The target is a Nudix hydrolase domain-containing protein.

Target sequence: MAIALSCGLVLLNEDAEILLAHATETRHWDIPKGAPEPGESDREAALRETREETGLVLAPHTLIELGRFALRRGKDVHLFATRLRRADISLNALICTSMFASYHSGRLIPEMDAYRWASADDVPHYASQSLARLFAVALPLAEIHARLLAAGR

Starting minibinder: MDLLELLEQIAKTVQKHPEESVVENFVEQLQKHINDPEVVAKLSPKEFKLLKKFHKVLKKLLKSIKGDDKEEIEKAKKELKELVKKN

Structure prediction before any mutation:
């Protein structure tokens, strides 16, 4: 059975909160992620998906690699991380340019329509169960944050 | 935020999807930017002028789409591309 892969970005602020984007017309908030395109590295895919889903343009050298993880049966994620100060972005300025056909109207609308910082305690209330479990067990946000600080981020 | 990269991405999306819902979304989002002091404070005067000019052309495009004015639609799309063109 083929395993689907998404490449994603864990963006933390100085308080180790993670940037989440609300998937339009769903109940879930997610990190920016998606499948790599032909000829694209996984790091490049994570950067492109972040640009498309949030408008943030991040330099490749600022990312650390977290690894590849099973998100759920049949789905893996390859994760990268970086760190920005909360003051360096305005959540209201983030714009999703990736469009999809509305489940309700069929009109093209942004895939993401809202953004938030979420603490480790908040993640289970906003993220999918599989994503929340990943950050609770395999990749605690505090540990990712410490790794970013150690890498000079 | 790199404003030029963002506006270039919006222009590319509008070129690919010159539909009322898509253009209206960006008109609304950029209006929020223009009205947000925290966003504006991070822009140079030159960048703020570009943002306002790009927004104005997007509004013209939306009006042209609503009026089904094919000539004006193509003219506005070309203007957006020229605004984000690097020299």

All structures and binding outcomes here are computed predictions, untested by experiment.

## Mutant 1: V39M

Is the V39M mutant predicted to bind less well than the starting design? Yes, weaker binding is predicted.

In the binder's third helix, V39 rests against target A93, and methionine does the same. The longer, more flexible chain gains no new partner, which may explain the cost. The starting design remains the template, the best design so far and the basis for the next edit.

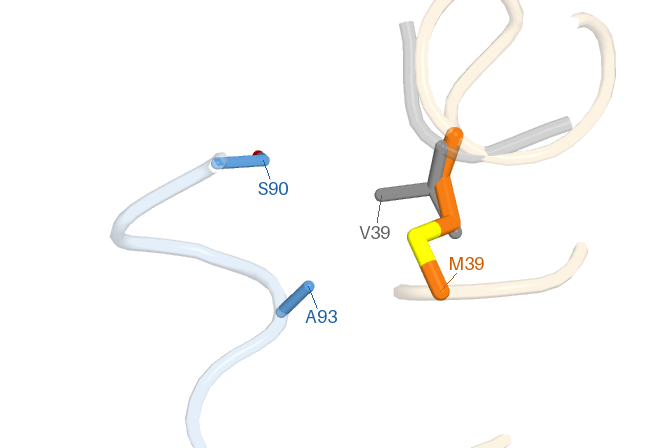
V39M beside target S90 and A93, with the old side chain gray, the new one orange and target residues blue. In every panel, a dashed line is a polar contact in that particular model; the description keeps to bonds found in a majority of the models.

## Mutant 2: S21D

If the template acquires S21D, which direction would predicted binding move? Sharply downward, most likely.

Binder S21, in helix 2, touches target R107 and hydrogen-bonds to the backbone of target L108. Aspartate forms a salt bridge with R107 but gives up that bond. Binder E19 and F26 also lose hold of target L108 and M99, respectively. The charge pair apparently cannot replace the fit of serine.

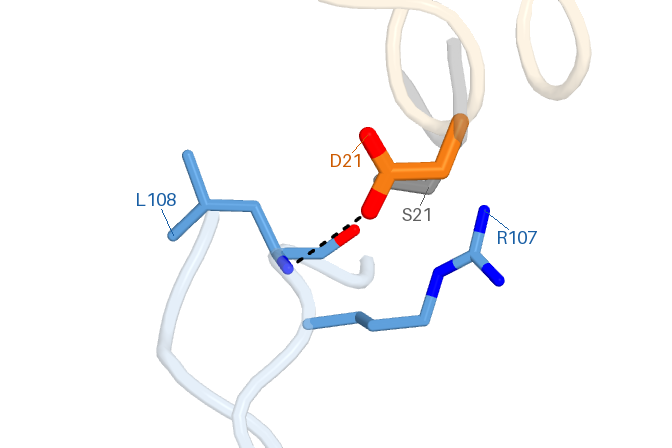
S21D with target R107 and L108.

## Mutant 3: E19Q

Suppose E19Q is introduced into the binder. What happens to its modelled binding? Probably little change at all.

This loop residue lies against target L108 as either glutamate or glutamine, suggesting that the contact does not depend on charge. The template keeps E19.

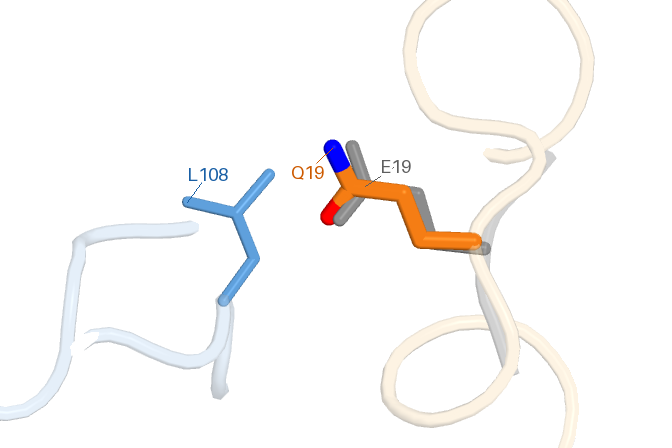
E19Q next to target L108.

## Mutant 4: I10Y

Is binding worse or better with I10Y? It is predicted to be far worse.

Binder I10, in helix 1, only grazes target I95 and T97. The mutant cannot be placed reliably on the target, so there are no new contacts to interpret. One possibility is that the ring is too bulky for this spot.

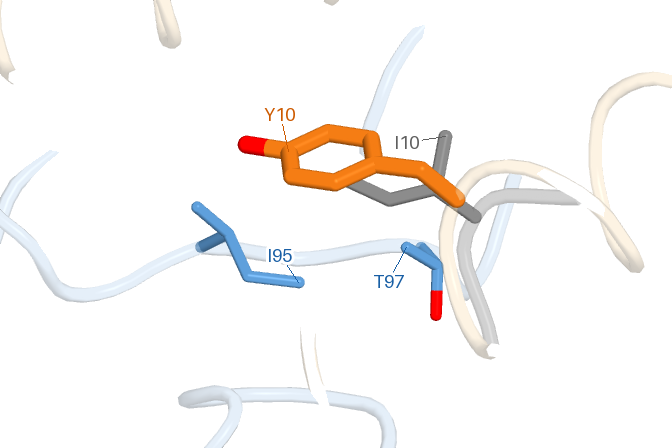
I10Y near target I95 and T97.

## Mutant 5: M1G

Is the M1G mutant expected to bind less well than the template? No, comparable binding is expected.

Neither methionine nor glycine makes a lasting target contact from the binder's N-terminus, so removing the side chain seems to matter little in this template. The edit is not kept.

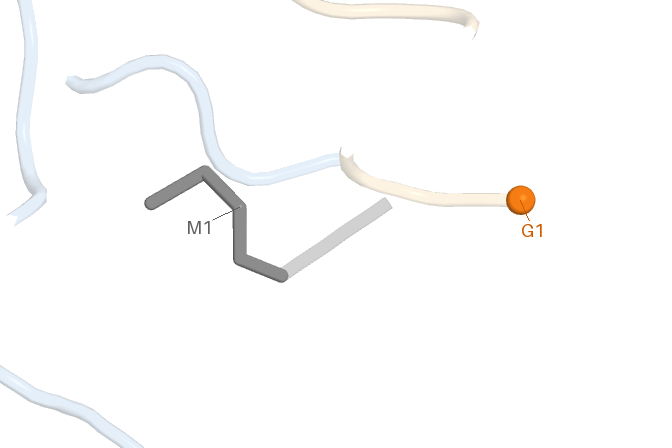
M1G, with the old binder laid onto the new pose and no target residue close enough to draw.

## Mutant 6: N25M

Were the template to acquire N25M, which way would predicted binding move? Downward, most likely.

Binder N25, in helix 2, sits against target P110. Methionine reaches target M99 as well, but binder F26 loses M99, and binder S21 loses both its contact with target R107 and its bond to the target L108 backbone. The longer chain appears to gain its contact at its neighbours' expense.

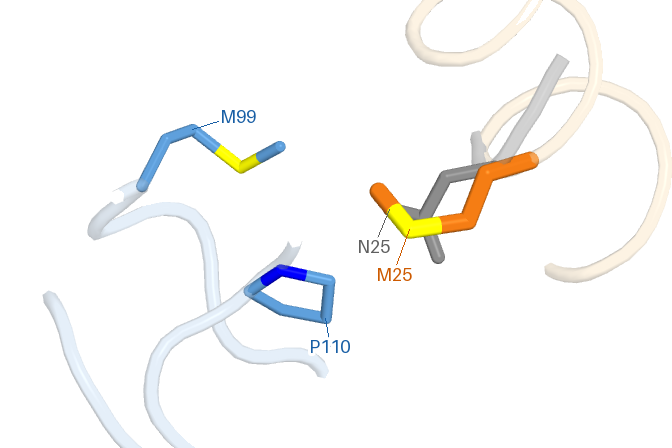
N25M with target M99 and P110.

## Mutant 7: T13W

Suppose the binder carries T13W. What happens to binding? It is predicted to weaken a great deal.

The small T13 of binder helix 1 fits against target M99. With tryptophan, no dependable bound arrangement emerges. Crowding by the large double ring is a plausible cause, though no contacts are available to confirm it.

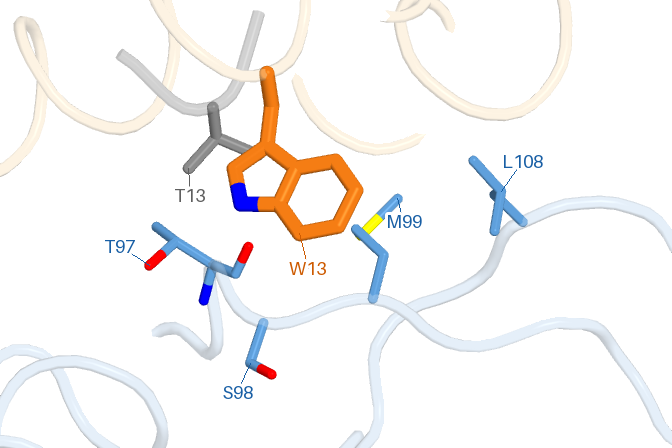
T13W among target T97, S98, M99 and L108.

## Mutant 8: K42M

Is binding to the target worse or better with K42M? Better, by prediction.

Binder K42, in helix 3, hydrogen-bonds to the backbone of target A87. Methionine instead settles against target I89 and S90. Nearby, binder E38 now touches and hydrogen-bonds to target S90, and binder V39 reaches target N92. An uncharged chain plausibly suits the nonpolar I89 and helps seat the helix. This mutant becomes the template.

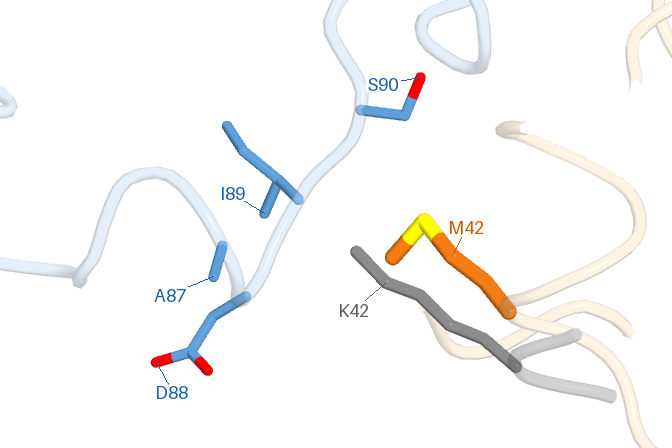
K42M alongside target A87, D88, I89 and S90.

## Mutant 9: F26M

Is weaker binding predicted for F26M than for the new template? Yes, a decline is predicted.

From binder helix 2, F26 spans target I95, T97 and M99, whereas methionine retains only M99. Hydrogen bonds from binder T13 to the target T97 backbone and from binder E38 to target S90 also disappear. Hydrophobicity alone seems insufficient without the ring's broad face.

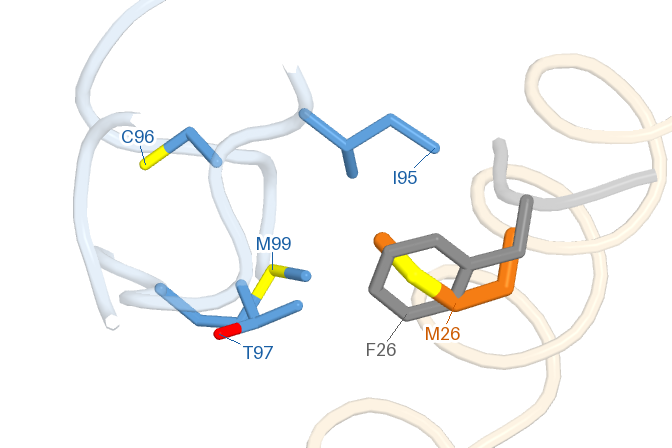
F26M facing target I95, C96, T97 and M99.

## Mutant 10: H17L

If the template takes on H17L, where does modelled binding go? Probably nowhere; it stays about level.

Binder H17 touches target L108 from a loop. Leucine keeps that contact and adds target M99, while binder T13 loses M99 and its bond to the target T97 backbone. Gain and loss may cancel, and the template keeps H17.

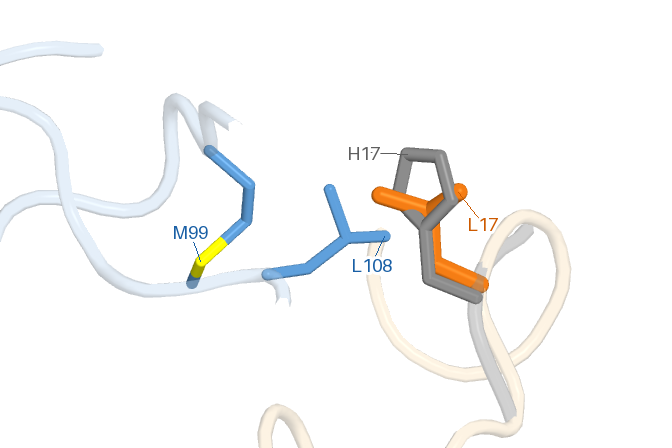
H17L with target M99 and L108.

## Mutant 11: S21L

Suppose S21L is introduced. What becomes of binding? It is expected to fall steeply.

Leucine still meets target R107, but the hydrogen bond to the target L108 backbone is gone. As with S21D, binder E19 and F26 part from target L108 and M99. New contacts elsewhere, binder D2 on target V57 and a salt bridge from binder E5 to target R51, do not compensate. Both replacements point to a need for serine's small size and hydrogen bonding.

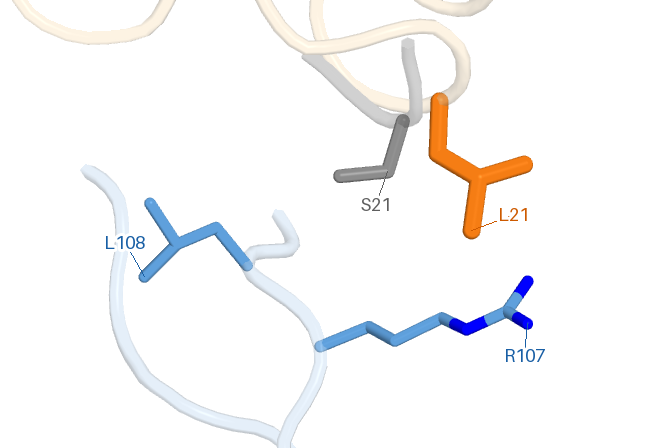
S21L beside target R107 and L108.

## Mutant 12: D2F

Does D2F make binding worse or better? The prediction is better.

At the start of binder helix 1, D2 has no stable partner on the target. Phenylalanine reaches target V57, probably burying nonpolar surface that a short, charged side chain leaves exposed. D2F joins K42M in the template.

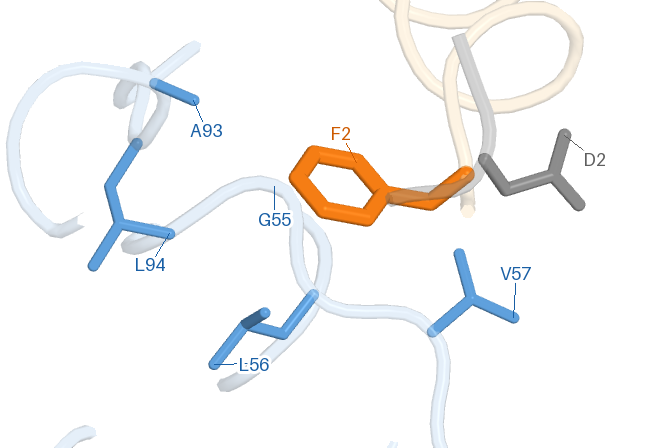
D2F with target G55, L56, V57, A93 and L94.

## Mutant 13: V39I

Is the V39I mutant expected to bind less well than this template? No, similar binding is expected.

Isoleucine touches target N92 and A93 just as valine does. Binder E38 loses its contacts with target S90 and N92, hydrogen bonds included, so these seem dispensable. A compact, branched chain may fit here better than methionine, although V39M comes from an earlier template. V39 stays.

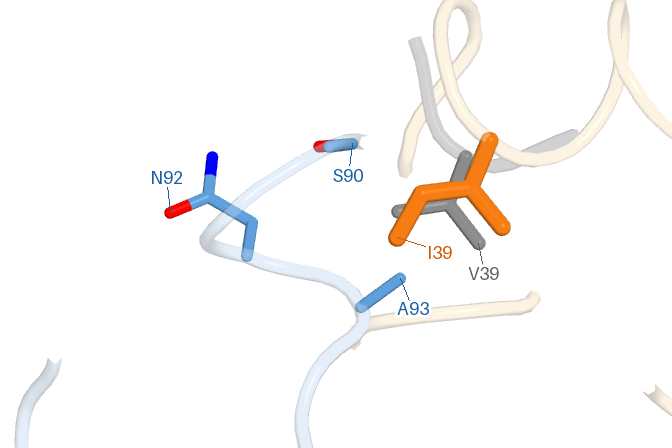
V39I near target S90, N92 and A93.

## Mutant 14: T13L

In a hypothetical where the template acquires T13L, which direction would predicted binding move? Most likely down.

In this template, binder T13 touches target M99 and hydrogen-bonds to the target T97 backbone. Leucine contacts both without the bond, while binder Q9 loses target T97 and binder E19 loses target L108. Since H17L sheds the same bond at no evident cost, bulk is the likelier cause, consistent with the larger predicted drop for tryptophan.

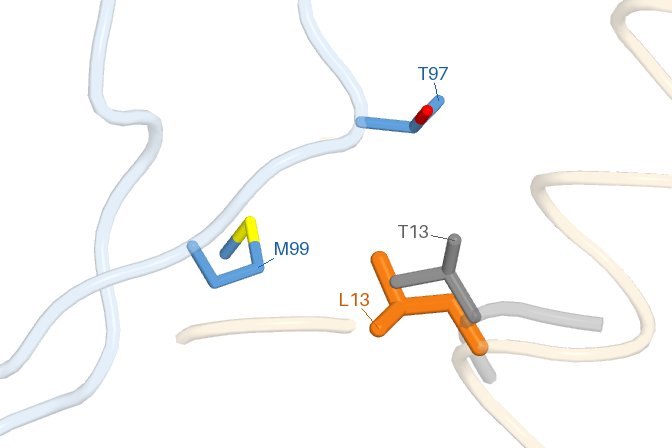
T13L with target T97 and M99.

## Mutant 15: E19D

Suppose the binder receives E19D. What happens to its predicted binding? Probably very little.

The shorter aspartate only brushes target L108, where glutamate rests against it, and binder T13 loses its bond to the target T97 backbone. Together with E19Q, this suggests a tolerant loop position. The template is unchanged.

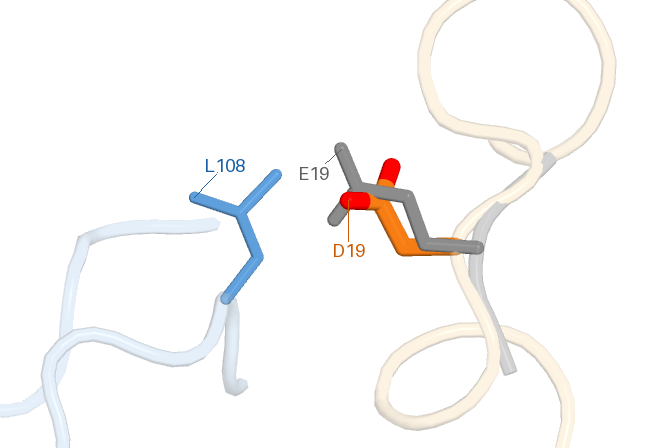
E19D beside target L108.

## Mutant 16: F26Y

Is binding worse or better with F26Y? Much worse, as modelled.

Tyrosine keeps target I95 and M99 but loses T97. Hydrogen bonds from binder T13 to the target T97 backbone and from binder E38 to target S90 and N92 also go, though other mutants tolerate those losses. The added hydroxyl may lack room, or be costly to bury in this largely nonpolar patch.

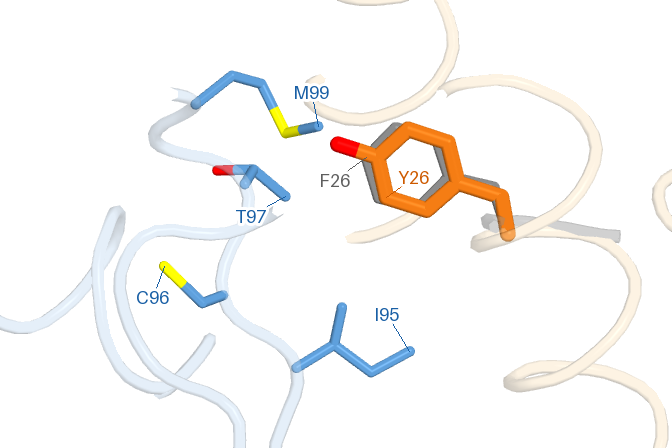
F26Y facing target I95, C96, T97 and M99.

## Mutant 17: E5W

Is the E5W mutant predicted to bind less well than the template? Yes, far weaker binding is predicted.

Binder E5, in helix 1, lies against target V57. Tryptophan keeps V57 and adds target R51, but binder F26 loses target M99. The bulky ring may shift the binder, and removing a negative charge near R51 may also hurt. The contacts alone do not explain so large a drop.

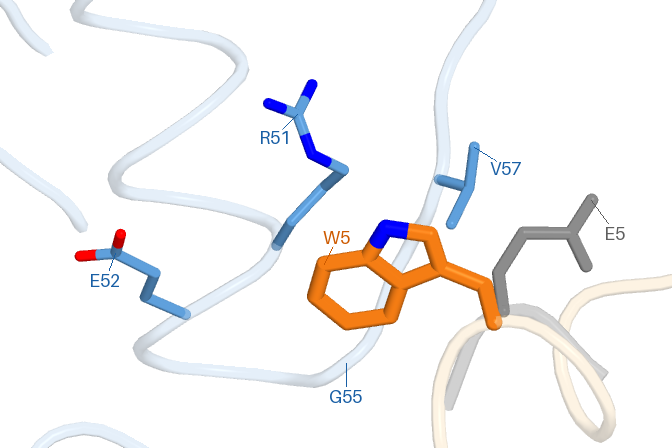
E5W among target R51, E52, G55 and V57.

## Mutant 18: M1G

If the present template acquires M1G, which way would predicted binding move? Upward, most likely.

Binder M1 only skims target L56, and glycine has no lasting contact. The main change is next door, where binder F2 leaves target V57 for target A93 and L94. Binder T13 also loses its bond to the target T97 backbone. Removing methionine plausibly lets the ring find a better seat, which would explain why the same edit is neutral in mutant 5, where F2 and M42 are absent. The edit is kept.

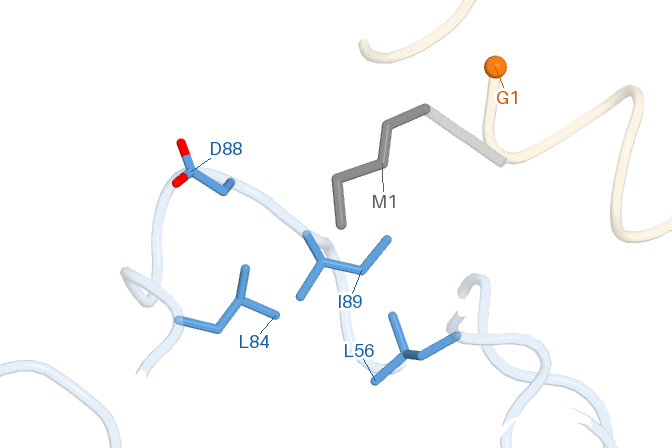
M1G with target L56, L84, D88 and I89.

## What the target wants

The best design carries M1G, D2F and K42M. It is predicted to bind far better than the starting design, with a confidently modelled interface.

Final sequence: GFLLELLEQIAKTVQKHPEESVVENFVEQLQKHINDPEVVAMLSPKEFKLLKKFHKVLKKLLKSIKGDDKEEIEKAKKELKELVKKN

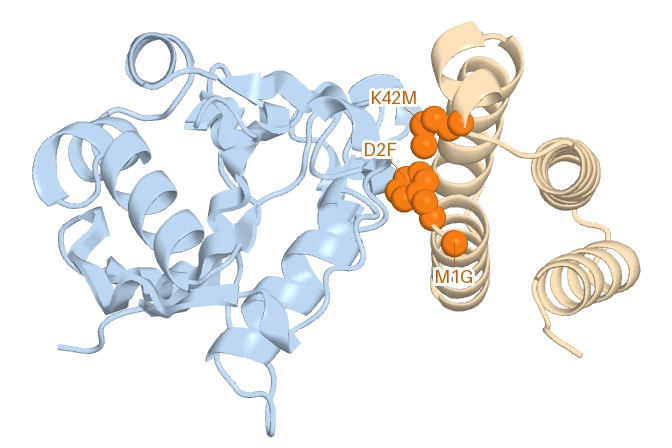
The final complex, with the target pale blue, the binder pale orange and side chains that differ from the start as orange spheres.

The predictions favor preserving the centre of the interface. Binder position 26 wants phenylalanine across target I95, T97 and M99. Position 21 wants serine, bonded to the target L108 backbone. Modest side chains suit positions 13 and 25, with threonine against target M99 and asparagine against target P110.

The predicted gains come from nonpolar contacts at the edge. Binder M42 covers target I89, S90 and A93. Binder F2, with glycine before it, nestles among target G55, L56, I89, A93 and L94. Position 39 suits valine or isoleucine against target N92 and A93, and loop positions 17 and 19 tolerate the replacements tried.

The predictions disfavor large aromatic rings at binder positions 5, 10 and 13, leucine at 13, methionine at 25 or 39, and either tested replacement of S21 or F26. An added contact, even a salt bridge, tends not to pay when it comes with the loss of central ones.